# Fitting an antibody to a PTS EIIA domain

A loop methionine, with a second methionine beside it, marks this site on a PTS EIIA type-1 domain-containing protein from Bacillota. The binder is an antibody Fv. All structures and outcomes here are computed, and none has been confirmed by experiment.

Target: MFNLLGKKKQKVALFAPAKGRIMDISDVPDDVFSQKMMGDGIAIDPINDEIVAPCDGQIVLLAQTKHAIAMRCRGDLELLIHIGLDTVDLGGEGFVSYVGTGEMVCIGERLIGFDREFLESQGKSLITALVITNNDAKVEQIEKNISNTGGEVMLVTCK

Starting design: VH: QVQLVQSGAEVKKPGASVKVSCKASGYTFTKYFMSWVRQAPGQGLEWMGWITPDVGLPSYNQKLQGRVTMTTDTSTSTAYMELRSLRSDDTAVYYCARDNGKGLTQLAYWGQGTLVTVSS VL: DIVMTQSPDSLAVSLGERATINCKSSQSLFSSQNQKNYLTWYQQKPGQPPKLLIYWASTRASGVPDRFSGSGSGTDFTLTISSLQAEDVAVYYCQSRLSGTYTFGQGTKLEIK

The predicted pose of the binder on its target:
Amino acid sequence: MFNLLGKKKQKVALFAPAKGRIMDISDVPDDVFSQKMMGDGIAIDPINDEIVAPCDGQIVLLAQTKHAIAMRCRGDLELLIHIGLDTVDLGGEGFVSYVGTGEMVCIGERLIGFDREFLESQGKSLITALVITNNDAKVEQIEKNISNTGGEVMLVTCK
Amino acid sequence: QVQLVQSGAEVKKPGASVKVSCKASGYTFTKYFMSWVRQAPGQGLEWMGWITPDVGLPSYNQKLQGRVTMTTDTSTSTAYMELRSLRSDDTAVYYCARDNGKGLTQLAYWGQGTLVTVSS
Amino acid sequence: DIVMTQSPDSLAVSLGERATINCKSSQSLFSSQNQKNYLTWYQQKPGQPPKLLIYWASTRASGVPDRFSGSGSGTDFTLTISSLQAEDVAVYYCQSRLSGTYTFGQGTKLEIK
Repeated sequence: MFNLLGKKKQKVALFAPAKGRIMDISDVPDDVFSQKMMGDGIAIDPINDEIVAPCDGQIVLLAQTKHAIAMRCRGDLELLIHIGLDTVDLGGEGFVSYVGTGEMVCIGERLIGFDREFLESQGKSLITALVITNNDAKVEQIEKNISNTGGEVMLVTCK
Repeated sequence: QVQLVQSGAEVKKPGASVKVSCKASGYTFTKYFMSWVRQAPGQGLEWMGWITPDVGLPSYNQKLQGRVTMTTDTSTSTAYMELRSLRSDDTAVYYCARDNGKGLTQLAYWGQGTLVTVSS
Repeated sequence: DIVMTQSPDSLAVSLGERATINCKSSQSLFSSQNQKNYLTWYQQKPGQPPKLLIYWASTRASGVPDRFSGSGSGTDFTLTISSLQAEDVAVYYCQSRLSGTYTFGQGTKLEIK
């Protein structure tokens, strides 16, 4: 696939940031995510208790309450990983960060740990979104591999 | 009832900064995006950017990147917009506006506006 | 960048007559994924913030009178006021969302003839 200049378009592989059942972002039971207000992507119903980097990149924002983290990777893609639904309400309780804003990370590096039992005790869904927040500007196509549980979950063709 | 109440009018000199606040009530602050839109006297509307209070993640109009910072304080349900290195053509009414969520293209609730005058 | 161009820049219409405002986008606003045109209309009366009228090109917002209607698809859109009333004197703006940004048209001033 080529752009107007005849160059091959860049493809970026994004790997699962958690282990568990993968769904299209449109299937998340939260309108902000399902209507792609935060961008296009996938979500995971995790069976583990941490998220890891889905690619090499730089942390650009760690939410003050540590329930979400944004990073920039190849193709100038900006990614958001958001742990659970309505988890900002917990004020940071139940979350531990292993990285901070500005840090460079490698694929698979631990980013945030979360206390599953505590989050569930507070009535929170653990469904975790991985979305491309600058999707409209940077992405031509996303191939979503929703049958995977621990490998490549998206192959992004950049504009 | 949804209400957005902005801070009062400001007069600034070129090179200064201004920070406008927008206090939200009548809805769950973290469930919706907040946009900032400005309008120079006698001119049309210019979208400045948005912020997601859930995460604190901003997205800015590229023409203003480097001069604008949007933040939120979820404990007070307040959004902030700071514009730095002010120029006379930054004289405008500045609005906050809540995105209604559905449709992604609608700003259904607006603040009353904050006049910022930049004069030498 | 998207350019949103409204026409005319201003118009005067007699009470009870039909007013028509056009909006053209430099790029298609149709999303095949959502089957929606991301085109919104706003009304701004003097001294007031803008008010949402129409979203998704043709859907009236809550509380908007039936005399307001939107039509069009892709790049060409129209706002129609079927029977102009005195309270409809305002500036009207179209607005798009594409590539992560919102873009407004330059506005159309509507006056009583």

Numbering runs sequentially along each chain. Binder residues are labelled heavy-chain or light-chain, and all others belong to the target.

## 1. Heavy-chain L57F

Q: How does heavy-chain L57F, in CDR-H2, compare with the starting design?

A: It is predicted to be severely damaging. The leucine rests against target Thr133, whereas the phenylalanine candidate cannot be placed reliably. The ring may be too bulky, but there are no contacts to confirm this.

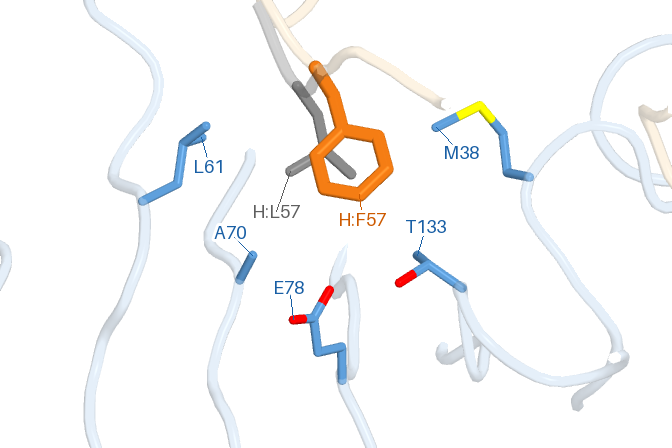
Heavy-chain L57F, old side chain gray and new orange, with target Met38, Leu61 and Thr133 in blue. Throughout, dashed lines are the polar contacts of just the one model drawn; the discussion ignores those that don't recur across predictions.

## 2. Heavy-chain T52Y

Q: What does heavy-chain T52Y do in the same loop?

A: The change is predicted to be advantageous and gives the current lead. Tyrosine keeps threonine's contact with Met38 and also reaches Val32, probably covering more hydrophobic surface.

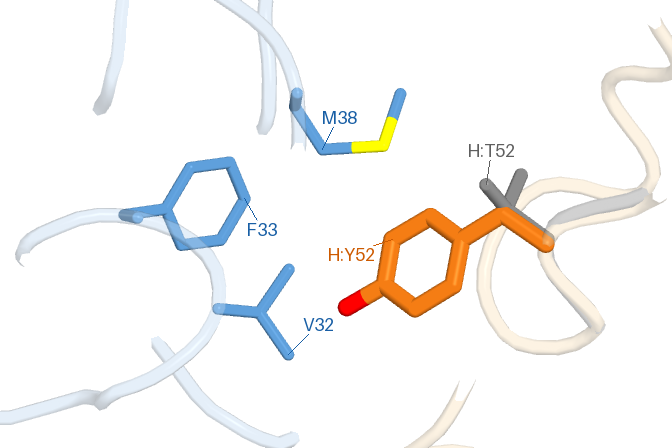
Heavy-chain T52Y with target Val32, Phe33 and Met38.

## 3. Heavy-chain F33I, light-chain Q33K and G100T

Q: What follows from combining these changes in CDR-H1, CDR-L1 and CDR-L3?

A: Together they are predicted to be advantageous, and all carry forward. Heavy-chain Ile33 keeps Met37 but gives up Val32 and Met38. Light-chain Lys33 replaces a glancing Lys36 contact with a hydrogen bond to Ser26 and a salt bridge to Asp27. Light-chain Thr100 meets Met38 and hydrogen-bonds to Asp136, which glycine only grazed. No single change can take the credit.

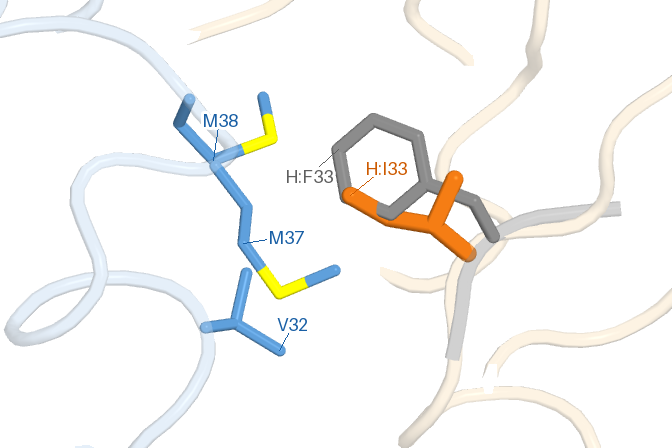
Heavy-chain F33I with target Val32, Met37 and Met38.

## 4. Heavy-chain L57K

Q: How does a positive charge fare in heavy-chain L57K?

A: It is predicted to be damaging. Lysine gains a salt bridge to Glu78 and a hydrogen bond to Thr133 but loses leucine's contact with Leu80. With phenylalanine also disfavored, the position seems to suit a moderately sized aliphatic side chain.

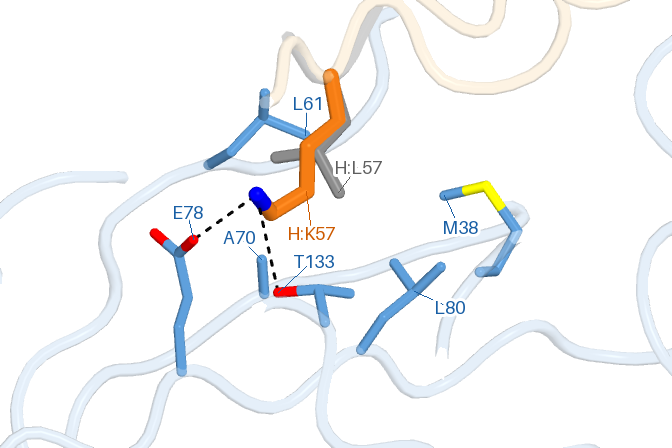
Heavy-chain L57K with target Glu78, Leu80 and Thr133.

## 5. Heavy-chain G101Y, light-chain S99G

Q: What happens when CDR-H3 loses a glycine and CDR-L3 gains one?

A: The pair is predicted to be damaging. Heavy-chain Tyr101 only brushes Asp31, as glycine did, while light-chain Gly99 loses serine's hydrogen bonds to the Lys36 backbone and Asp136. Either change could be responsible.

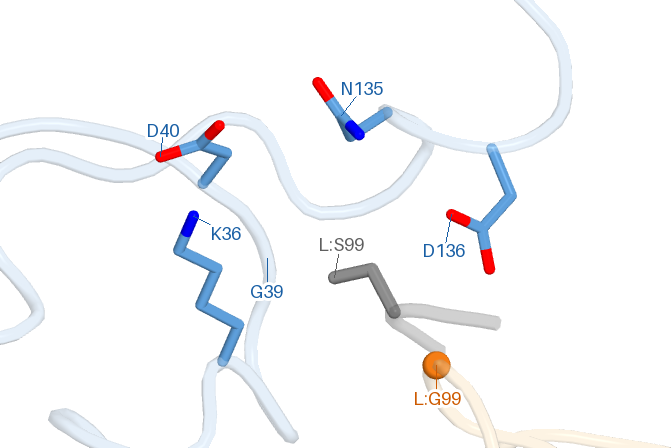
Light-chain S99G with target Lys36 and Asp136.

## 6. Heavy-chain I33F, light-chain S99D

Q: What if the CDR-H1 phenylalanine returns alongside an aspartate in CDR-L3?

A: This candidate is predicted to be strongly damaging. Heavy-chain Phe33 regains Val32 and Met38, but light-chain Asp99 loses serine's hydrogen bonds and puts a negative charge beside Asp136. Repulsion is a plausible cause, though it is not tested alone.

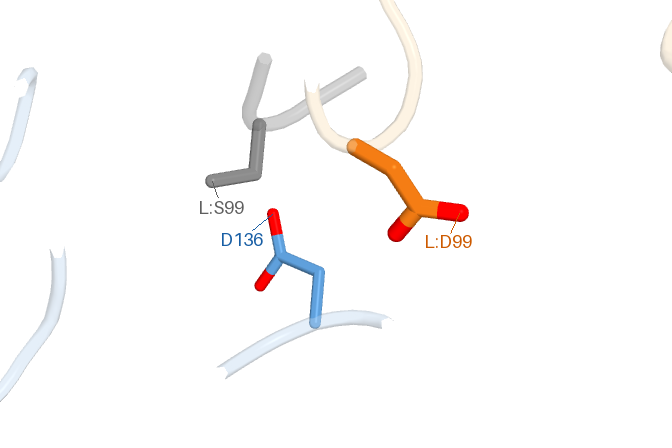
Light-chain S99D near target Asp136, with the old binder laid onto the new pose.

## 7. Light-chain T100Y

Q: How does CDR-L3 respond to light-chain T100Y?

A: The effect is predicted to be severely damaging. Tyrosine touches Lys36, Met37, Gly39 and Asp136, but threonine's hydrogen bonds to Asp136 disappear, as do those of neighboring light-chain Ser99. The ring apparently disrupts a polar network that extra packing cannot replace.

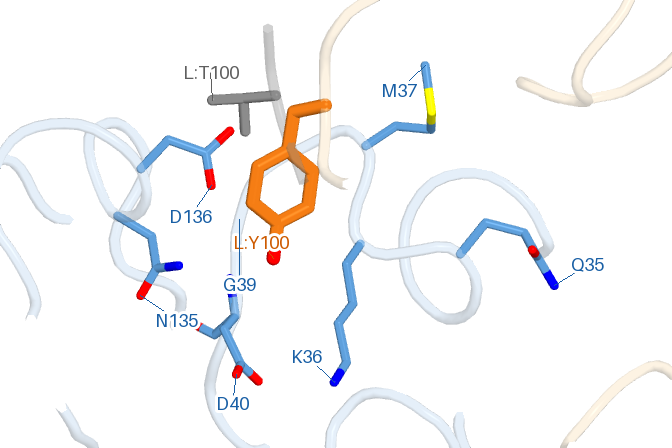
Light-chain T100Y with target Lys36, Met37, Gly39 and Asp136.

## 8. Heavy-chain K102R, light-chain R97K

Q: What comes of these charge-preserving swaps in CDR-H3 and CDR-L3?

A: They are predicted to be damaging. Heavy-chain Arg102 forms salt bridges with Asp30 and Asp86, where lysine merely skimmed Asp31. Light-chain Lys97 keeps the bond to the Gln35 backbone and adds Met37. These gains do not explain the result, although losses elsewhere, including the bond from light-chain Ser99 to Lys36, might.

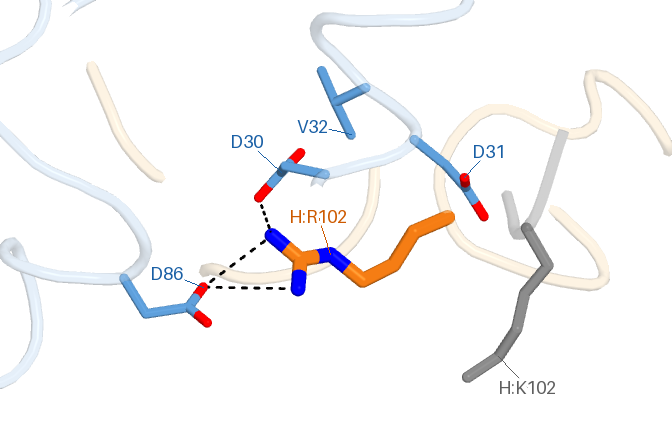
Heavy-chain K102R with target Asp30, Asp31 and Asp86.

## 9. Heavy-chain G101D, light-chain R97S

Q: How do an acid in CDR-H3 and a shorter side chain in CDR-L3 fare?

A: The combination is predicted to be damaging. Neither new residue holds a steady target contact, arginine's bond to the Gln35 backbone is gone, and the binder shifts. The arginine may help set its orientation.

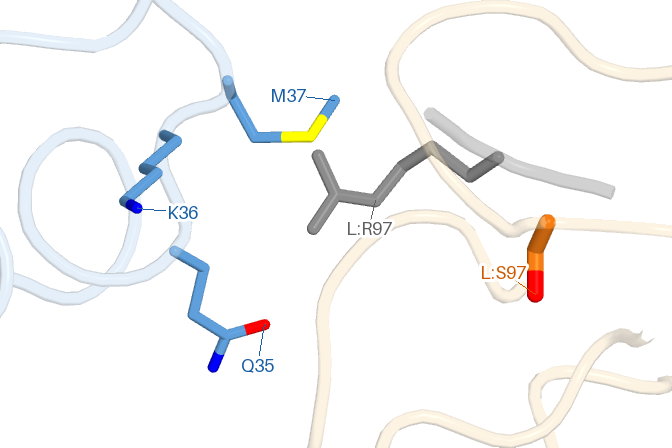
Light-chain R97S with target Gln35, Lys36 and Met37.

## 10. Heavy-chain D54V and V55T, light-chain L98E

Q: What do these changes across CDR-H2 and CDR-L3 produce?

A: They are predicted to be highly damaging. Heavy-chain Val54 keeps its backbone bond to His67 but cannot make aspartate's side-chain bonds to His67 and His82. Heavy-chain Thr55 trades Ala68 for Met38, and light-chain Glu98 loses leucine's contact with Asp136. The lost histidine bonds are a likely contributor, though not isolated.

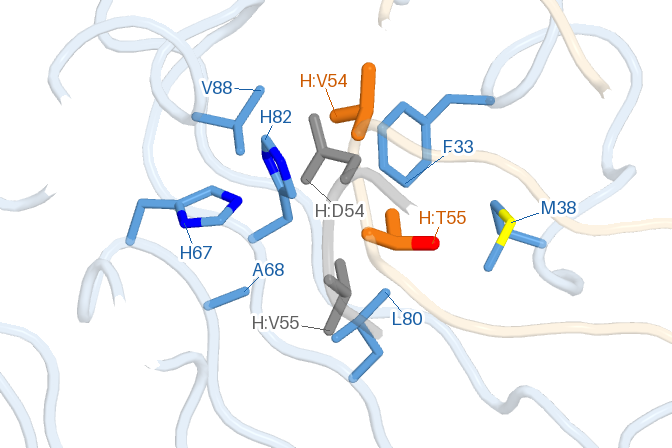
Heavy-chain D54V and V55T with target His67, Ala68, Leu80 and His82.

## 11. Light-chain Y38R and S99G

Q: What happens when light-chain S99G is paired with Y38R in CDR-L1?

A: The pair is predicted to be advantageous, and both join the current lead. Local contacts do not explain why: light-chain Arg38 loses tyrosine's hydrogen bond to Gln35, and light-chain Gly99 again loses serine's bonds.

Elsewhere, heavy-chain Trp50 gains Met37, heavy-chain Leu57 trades Thr133 for Met38 and Leu61, and heavy-chain Val55 leaves Ala68 and Leu80. Repacking around the methionines may account for the benefit, although candidate 5 shares part of that pattern.

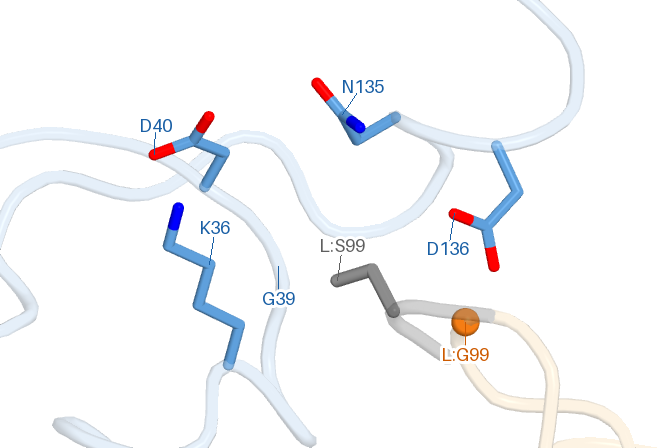
Light-chain S99G with target Lys36, Gly39 and Asp136.

## 12. Light-chain L98F

Q: What does an aromatic ring do in light-chain L98F?

A: It is predicted to be tolerated, with essentially no difference, so the current lead stays. Both side chains only graze Asp136, suggesting a peripheral position.

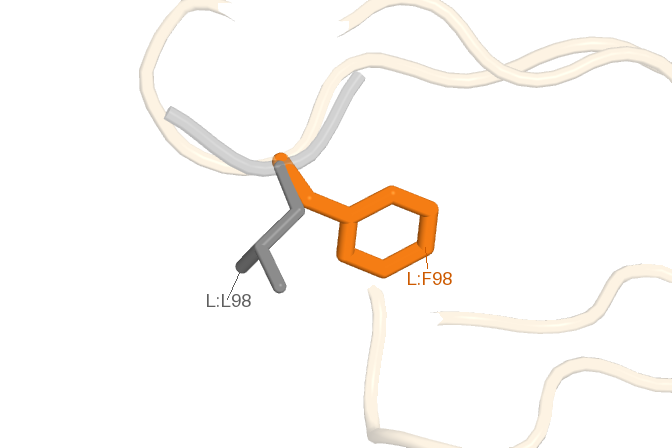
Light-chain L98F, with no target residue near enough to draw.

## 13. Light-chain R97L

Q: How does light-chain R97L fare on its own?

A: This change is predicted to be damaging. Leucine cannot supply arginine's hydrogen bond to the Gln35 backbone and scarcely reaches Met37. Light-chain Lys33 also loses its packing against Ser34 and Gln35. A long hydrogen-bond donor appears to suit this spot.

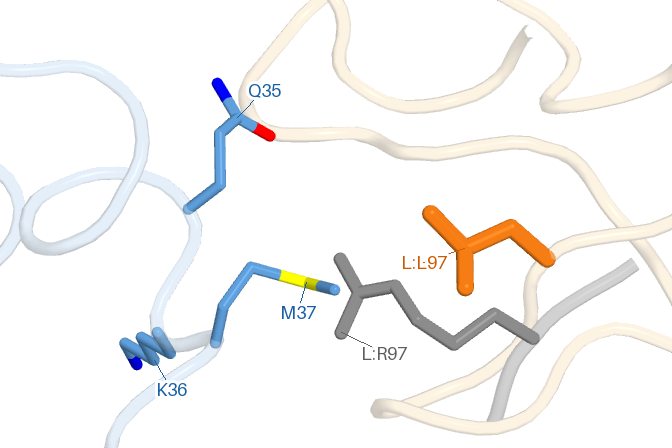
Light-chain R97L with target Gln35, Lys36 and Met37.

## 14. Heavy-chain G103L, light-chain N34I and R97K

Q: What results from hydrophobic changes in CDR-H3 and CDR-L1, plus lysine in CDR-L3?

A: The set is predicted to be severely damaging. Light-chain Ile34 and Lys97 both lack their predecessors' hydrogen bonds to Gln35, while heavy-chain Leu103, like glycine, makes only marginal contact. A looser hold on Gln35 may be the cause.

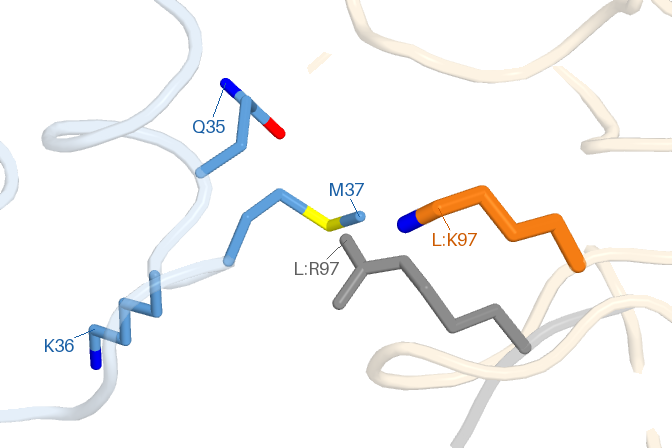
Light-chain R97K with target Gln35, Lys36 and Met37.

## 15. Heavy-chain I33F and Y52Q, light-chain G99N

Q: What if CDR-H1 gains a ring, CDR-H2 loses one and CDR-L3 takes an asparagine?

A: The candidate is predicted to be damaging. Heavy-chain Gln52 loses Val32, although heavy-chain Phe33 picks it up and light-chain Asn99 adds hydrogen bonds to Asp136. Heavy-chain Asp54 loses its backbone bond to His67 and its packing against His82, so a less settled CDR-H2 may outweigh the gains.

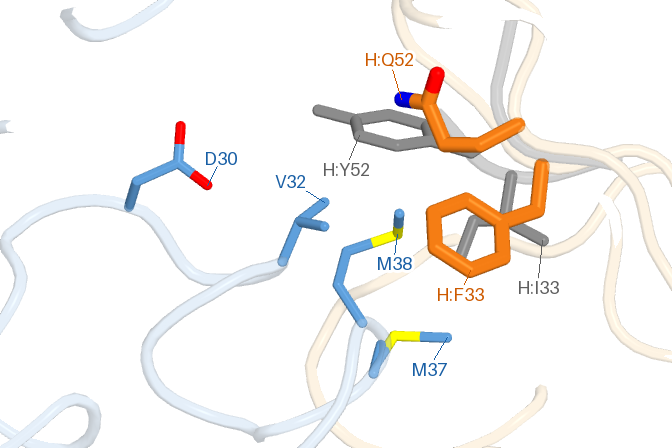
Heavy-chain I33F and Y52Q with target Val32, Met37 and Met38.

## 16. Heavy-chain Y52F, light-chain R97L

Q: How does light-chain R97L fare alongside heavy-chain Y52F?

A: Jointly they are predicted to be damaging. Heavy-chain Phe52 keeps Val32 and Met38 and adds target Phe33, but light-chain Leu97 again lacks the Gln35 bond. Since R97L is unfavorable alone, the result says little about the tyrosine hydroxyl.

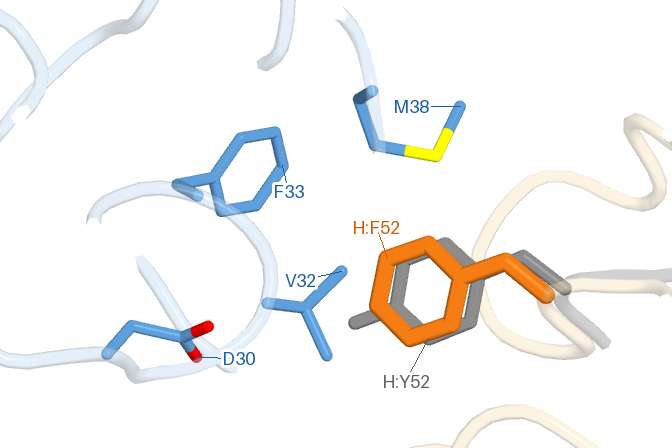
Heavy-chain Y52F with target Val32, Phe33 and Met38.

## 17. Heavy-chain I33F, light-chain K33Q and G99S

Q: What follows from restoring these starting residues?

A: The reversions are predicted to be tolerated, about level with the current lead, which stays. Heavy-chain Phe33 regains Val32 and Met38, light-chain Gln33 bonds to the backbone of Ser34 instead of Ser26, and light-chain Ser99 recovers its hydrogen bonds. Methionine contacts lost elsewhere may offset the gains.

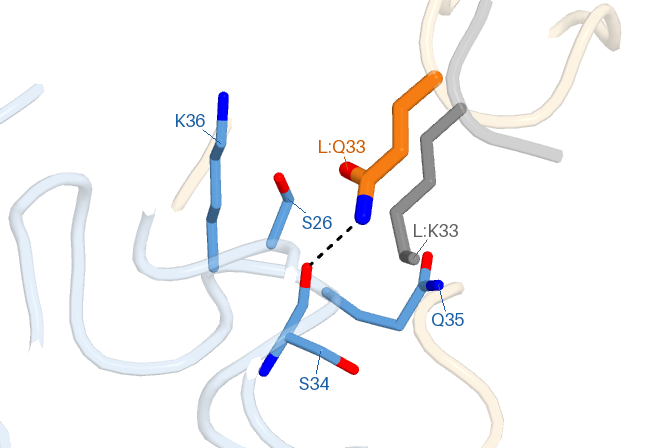
Light-chain K33Q with target Ser26, Ser34 and Gln35.

## What the predictions favor

Candidate 11 is the best overall, predicted to be strongly advantageous relative to the start. It carries heavy-chain F33I and T52Y with light-chain Q33K, Y38R, S99G and G100T.

Final design: VH: QVQLVQSGAEVKKPGASVKVSCKASGYTFTKYIMSWVRQAPGQGLEWMGWIYPDVGLPSYNQKLQGRVTMTTDTSTSTAYMELRSLRSDDTAVYYCARDNGKGLTQLAYWGQGTLVTVSS VL: DIVMTQSPDSLAVSLGERATINCKSSQSLFSSKNQKNRLTWYQQKPGQPPKLLIYWASTRASGVPDRFSGSGSGTDFTLTISSLQAEDVAVYYCQSRLGTTYTFGQGTKLEIK

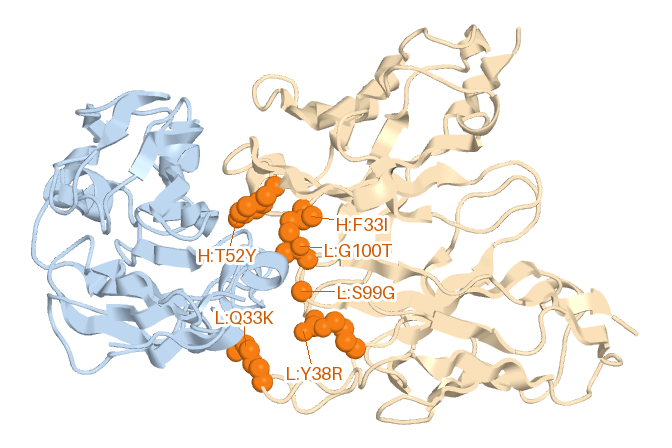
The final complex, target pale blue and binder pale orange, with side chains that differ from the start as orange spheres.

The predictions favor hydrophobic cover over target Met37 and Met38, supplied by heavy-chain Ile33, Trp50, Tyr52, Leu57 and Leu104 and light-chain Tyr102. Heavy-chain position 52 suits an aromatic ring that reaches Val32, while position 57 prefers leucine to phenylalanine or lysine.

Around that patch they favor well-placed hydrogen bonds: heavy-chain Asp54 to His67 and His82, light-chain Asn34 and Arg97 to Gln35, and the backbone of compact light-chain Thr100 to Asp136.

They disfavor tyrosine at light-chain position 100 and leucine at light-chain position 97. Less certainly, because the changes come in groups, they also disfavor an acid beside Asp136 and the loss of side-chain bonds to the histidines or Gln35.